# Fitting a minibinder to a strand of Hsp20

A phenylalanine sits on a β-strand of the Actinomycetes heat-shock protein Hsp20, flanked by leucines and just along from a pair of arginines. This mix of oily and charged side chains is the site for a 65-residue minibinder.

The target sequence: MALMRYDPFRELDRLAEQALAGTRTAHTLPMEAFRRGDQFIVALDVPGMKSDDIDVTVEHNVIEITARRRPLRQDGDELIVDERPQGEFRRQLFLGDNLDPNRLSATCDSGVLTLTVPVSEASKPRKVQIGAAEQSQQAIHAPSAPQTVDA

The starting binder: GIRYRVILERRTGDWLYRHIRFYDEDDPENRRPLDELDIFAEGPEARRIIEAKAREVLRALRAHQ

Backbone model:
Amino acid sequence: MALMRYDPFRELDRLAEQALAGTRTAHTLPMEAFRRGDQFIVALDVPGMKSDDIDVTVEHNVIEITARRRPLRQDGDELIVDERPQGEFRRQLFLGDNLDPNRLSATCDSGVLTLTVPVSEASKPRKVQIGAAEQSQQAIHAPSAPQTVDA
Amino acid sequence: GIRYRVILERRTGDWLYRHIRFYDEDDPENRRPLDELDIFAEGPEARRIIEAKAREVLRALRAHQ
Repeated sequence: MALMRYDPFRELDRLAEQALAGTRTAHTLPMEAFRRGDQFIVALDVPGMKSDDIDVTVEHNVIEITARRRPLRQDGDELIVDERPQGEFRRQLFLGDNLDPNRLSATCDSGVLTLTVPVSEASKPRKVQIGAAEQSQQAIHAPSAPQTVDA
Repeated sequence: GIRYRVILERRTGDWLYRHIRFYDEDDPENRRPLDELDIFAEGPEARRIIEAKAREVLRALRAHQ
């Protein structure tokens, strides 16, 4: 994982975007994403939700996360403060072809949904072997001159 | 039509992340995002996906208008 260098202008943009997000919707799950070796990992905050409250679907290269939170209060309770977002939460991720979402795994623990997506085998470098021919006698030994053994 | 805006962009090594919001072209100042997308791809692949998403958003908007 490489850390972006700190940039005060990017920090100001982040603060402005957080302010705009606060005036539009609270139904997006907060997320971090990072690479760990050959795996792409996404963690999403899902406080107060169980695995039965969360759906993770993969179609093509799109991962869609939907989650539901119901209030803990019941009919007859006297509501005094109501700041917890309730209802449906959704986030849609598009992954590049260097990742293999068909091997996605997901866990939910302590209010965090963790998705792990391996790097696609087709995106890894491969060494192409050069097929042997009858004259596969390339220079073989460093100090020795190549020798034709056919006499 | 549909207009999209890159809300946040970060580059780490070979990775490019963008958070994108889609708006109605008739929405002044982009006040009501219709949908959003997090994309971890770049180049022609990313452009294709953004455009496909915009068409999907437009179809959904018109089907419910």

Every structure and outcome here is computed, so effects on binding are plausible guesses, not measurements.

At the start, the binder's third strand pairs with that target strand: binder D38 and F40 make backbone hydrogen bonds to target Q92, F94 and G96. Each trial alters the parent sequence, meaning the best design so far, and is compared with it.

## 1. What do I7K and W15I do together?

The variant ranks far lower. In the parent sequence, I7 on the first strand only grazes target E17, while W15 on the second rests against target R35, F40 and L99. After the changes, the binder cannot be placed reliably. Isoleucine may be too small to replace the broad ring, though the new lysine could share the blame.

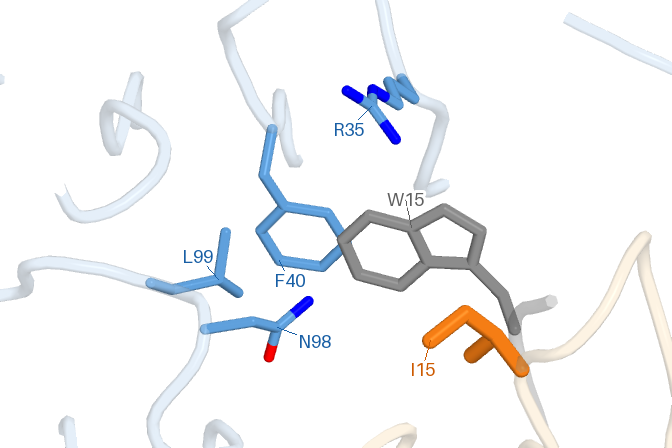
W15I overlaid on the parent pose, with the old side chain gray, the new one orange, and target R35, F40, N98 and L99 blue. These views use one predicted model apiece and draw its polar contacts as dashes; the discussion ignores those that don't recur across predictions.

## 2. How does R18L fare?

It ranks lower. Neither side chain at this second-strand position keeps a contact with the target, yet the binder shifts. Its E42 gains a hydrogen bond to target N98, and its K53 trades one with target Q92 for packing on F94. These exchanges do not clearly explain the drop.

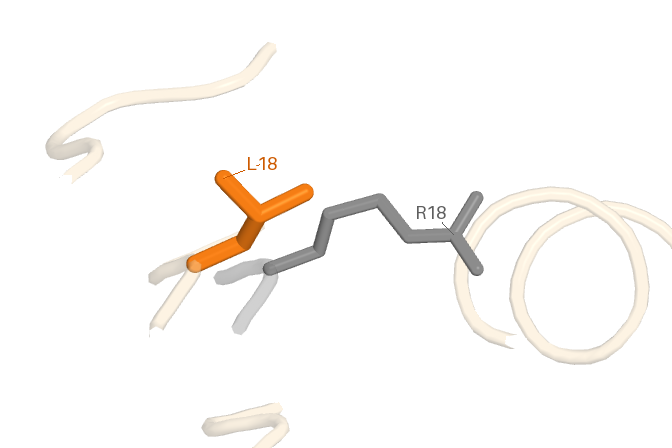
R18L, with no target residue near enough to draw.

## 3. What comes of R10V with R31Q?

This pair also ranks below the parent sequence. Position 10 on the first strand and position 31 in a loop lack lasting target contacts before and after. The binder moves, bringing its R32 against target R24, but the cause of the loss is unclear.

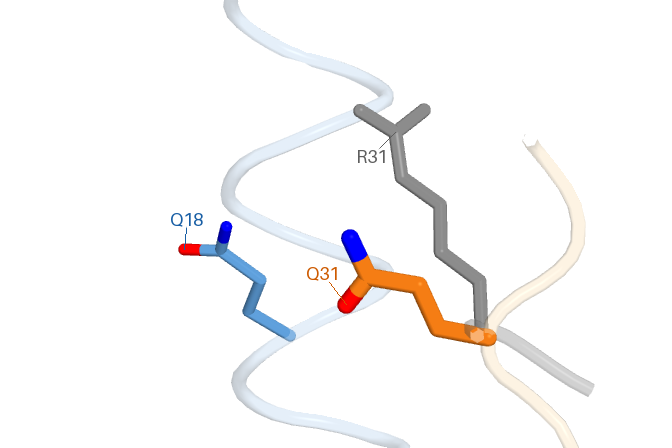
R31Q near target Q18, with the old binder overlaid on the new pose.

## 4. Where do R10K and I39L leave the design?

It ranks higher and becomes the parent sequence. Position 10 still makes no steady contact. On the third strand, I39 lies against target F94, whereas L39 only brushes it, and binder L37 loses its contact with target Q92. The contacts offer no obvious reason for the gain, and this trial alone cannot separate the two changes.

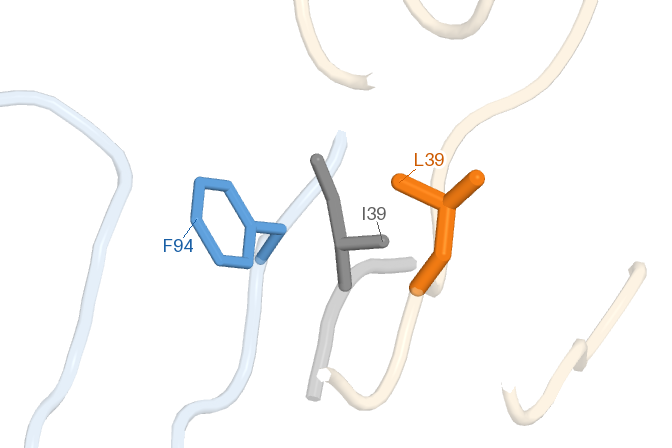
I39L beside target F94.

## 5. What is the effect of H19M?

The ranking falls. H19, on the second strand, skims target R91, while methionine settles against target L20 and R24. The binder shifts, and its D35 loses a salt bridge to target R90. That loss may outweigh the added packing.

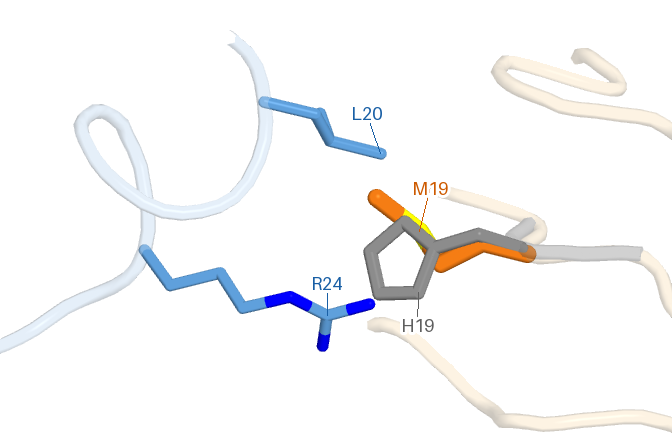
H19M with target L20 and R24, the old binder overlaid on the new pose.

## 6. How does D38S compare?

Serine ranks lower. It preserves the third strand's backbone bonds to target Q92 and F94, but the salt bridge to target R91 becomes a hydrogen bond. Binder Y17 also bonds to R91, and binder F40 loses touch with target L93. A neutral hydroxyl is probably a poorer partner for arginine than a negative carboxylate.

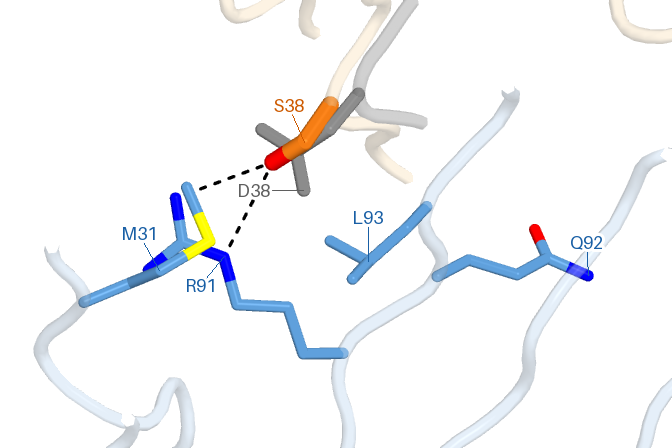
D38S among target M31, R91, Q92 and L93.

## 7. What does D38Y do?

Tyrosine ranks far lower, and no dependable pose emerges. It lacks the charge that pairs aspartate with target R91, and its ring may be hard to accommodate where the strands meet.

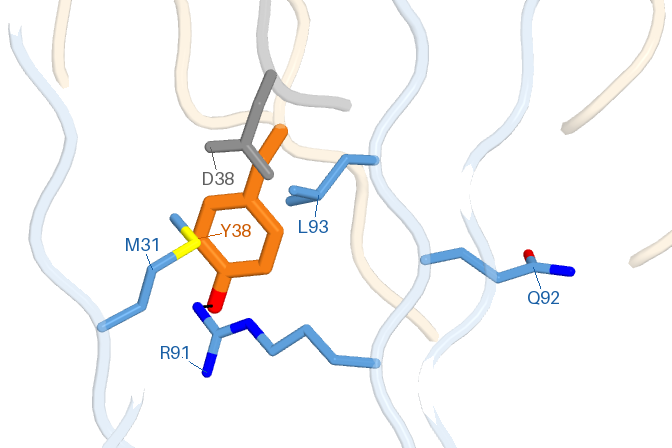
D38Y with target M31, R91, Q92 and L93.

## 8. What happens with E29M and A41H?

The design drops far down the ranking. Loop position 29 has no stable target contact in either form. On the third strand, A41 lightly touches target F94, L95 and G96, and histidine presses on the last two. The binder shifts, gaining packing through L37 and L39, while its E45 loses contact with target G96 and a hydrogen bond to the D97 backbone. Crowding by histidine is plausible, but neither change is tested alone.

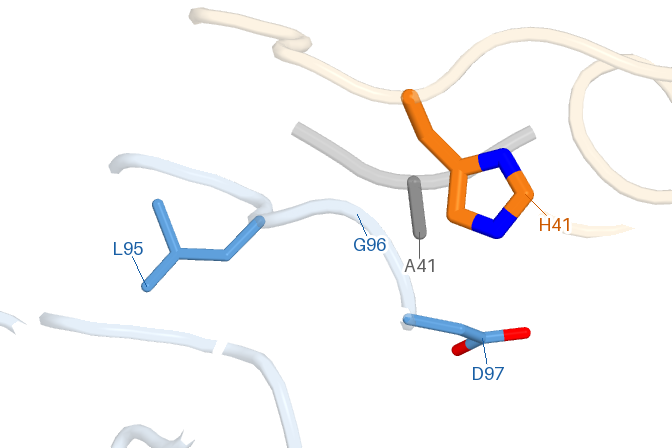
A41H beside target L95, G96 and D97.

## 9. Does K10R make a difference?

The rank is about the same, so K10 stays. Neither residue holds a target contact. Because this change undoes half of trial 4, it points to I39L as the source of that gain.

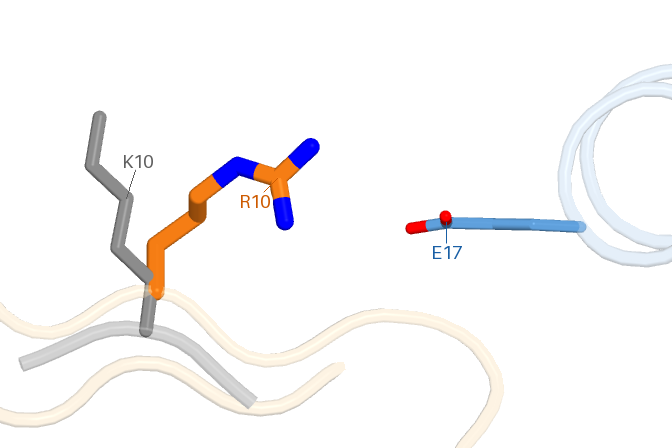
K10R near target E17.

## 10. How does H19W turn out?

It comes out roughly level and is not kept. Like methionine, tryptophan leaves a glancing contact with target R91 to lie against L20 and R24. Binder Y17 trades target M31 for a hydrogen bond to R24, binder E36 forms a salt bridge with R24, and binder R21 bonds to the target T23 backbone. The bridge to target R90 survives this time, perhaps explaining why tryptophan fares better than methionine.

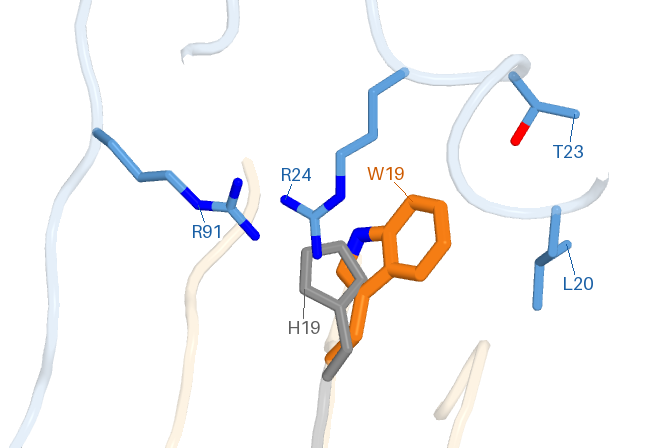
H19W among target L20, T23, R24 and R91.

## 11. What follows from W15N and E45L?

Together they rank far lower, with no trustworthy placement of the binder. Small, polar asparagine replaces the ring that covers target R35, F40 and L99. In the binder's loop, leucine's side chain cannot reproduce the hydrogen bond from E45 to the target D97 backbone. Either loss could matter.

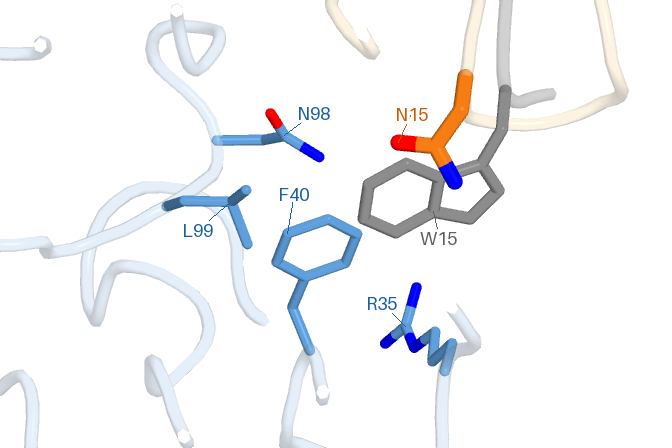
W15N overlaid on the parent pose, with target R35, F40, N98 and L99.

## 12. Where do D38W and I49W land?

They land far below the parent sequence. W38 keeps the backbone bonds and touches target T28, M31, R91 and L93, but gives up the salt bridge. On the helix, I49 contacts target F94, and W49 reaches N61, L95 and G96 as well. The binder shifts, and the extra packing apparently cannot offset the lost charge or added bulk.

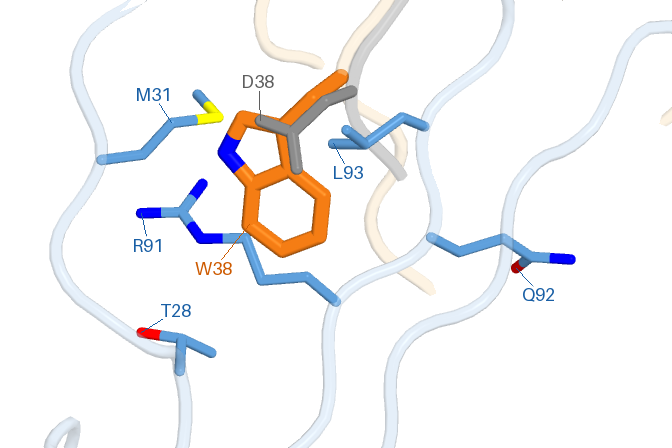
D38W among target T28, M31, R91, Q92 and L93.

## 13. What do W15M and E45Y bring?

They bring a far lower rank and an uncertain pose. Methionine is hydrophobic but offers target R35, F40 and L99 no flat ring, while tyrosine adds bulk where E45 meets target G96 and D97. Their effects cannot be separated.

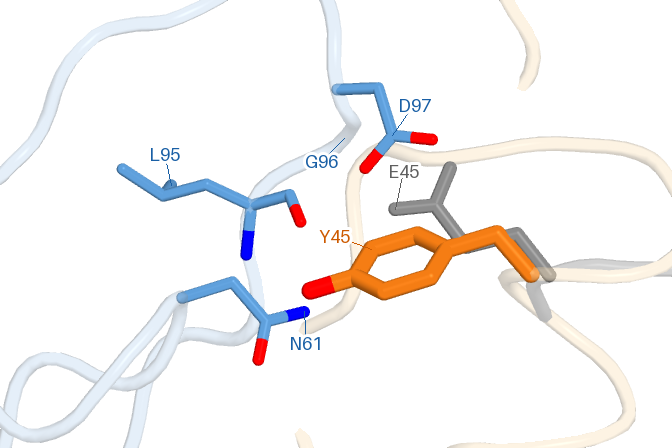
E45Y overlaid on the parent pose, with target N61, L95, G96 and D97.

## 14. How do P33E and K53R fare?

The pair ranks far lower. Loop position 33 has no consistent target contact either way. On the helix, R53 keeps lysine's hydrogen bond to target Q92, adds packing on F94 and no longer sits near the positive R90. Those contacts look harmless, yet the binder shifts. Losing proline might loosen the loop, but that is conjecture.

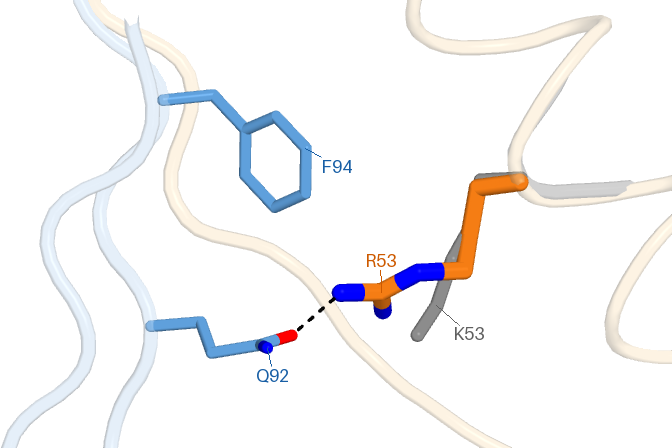
K53R with target Q92 and F94, the old binder overlaid on the new pose.

## 15. What is the effect of L39A?

Alanine ranks higher and joins the parent sequence. It nestles against target F94, which leucine only brushes. Binder D35 and the E36 backbone gain hydrogen bonds to target Q92, and binder L37 packs there again, although contacts from binder Y17, F40 and E45 to target M31, L93 and G96, respectively, lapse. The small methyl group may let the strands settle closer around Q92.

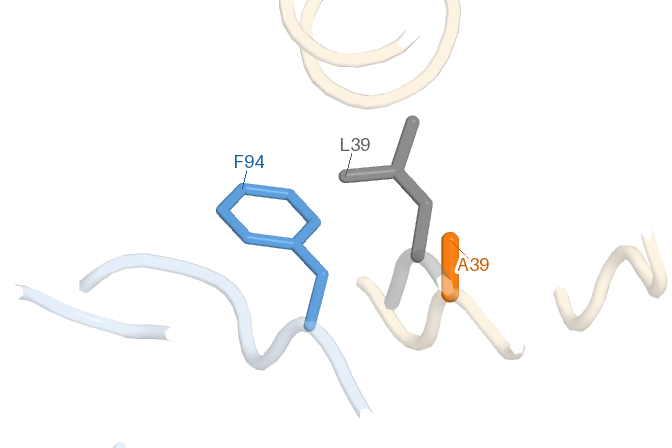
L39A beside target F94.

## 16. What does R18L do in this parent sequence?

The ranking hardly moves, and R18 stays. Position 18 again lacks a lasting target contact, though binder I50 now touches target F94. The same change ranks lower in trial 2, suggesting that its effect depends on the surrounding sequence.

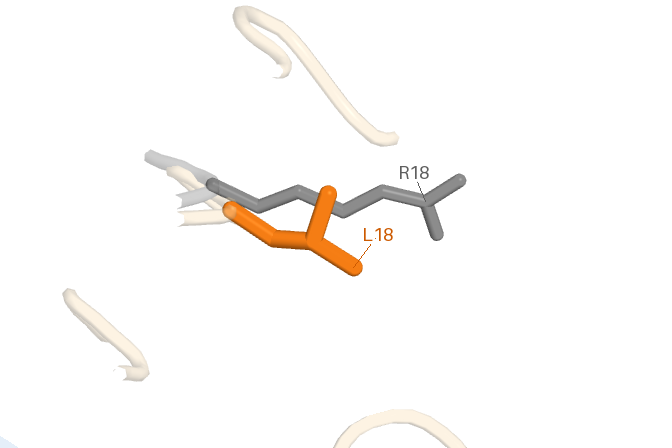
R18L, with no target residue close enough to show.

## What this target wants from a binder

The best design comes from trial 15. It differs from the start by R10K and I39A, ranks far higher, and has a confidently predicted interface.

Its sequence: GIRYRVILEKRTGDWLYRHIRFYDEDDPENRRPLDELDAFAEGPEARRIIEAKAREVLRALRAHQ

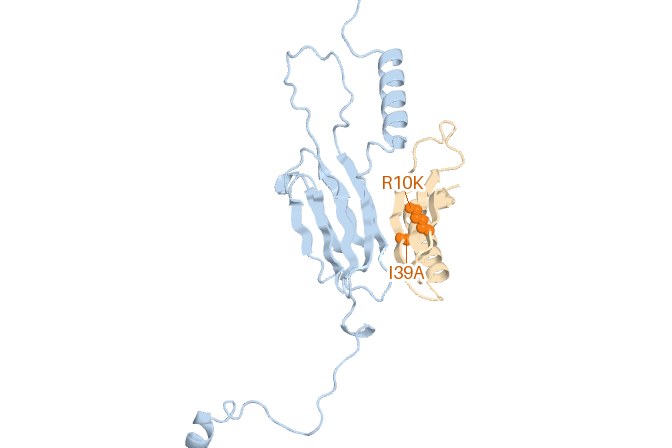
The final complex, with the target pale blue, the binder pale orange and side chains that differ from the start as orange spheres.

The predictions favor a binder strand that pairs its backbone with target Q92, F94 and G96 and offers acidic side chains to nearby arginines. Binder D35, D38 and E42 form salt bridges with target R90, R91 and R35, respectively. The evidence is strongest for D38, where every replacement ranks lower.

Target F94 is surrounded by binder L37, A39, I49 and K53, with small alanine the best residue tried at position 39. Two binder aromatics cover further hydrophobic surface: F40 lies on target A33, F40 and L95, and W15 on target R35, F40 and L99. Every variant lacking W15 ranks far lower, though each carries a second change.

The predictions therefore favor keeping those rings and acids, and avoiding bulk at position 38 and possibly 41. Extra contacts alone are a poor guide: reaching target L20 and R24 from binder position 19 brings no gain in predicted binding.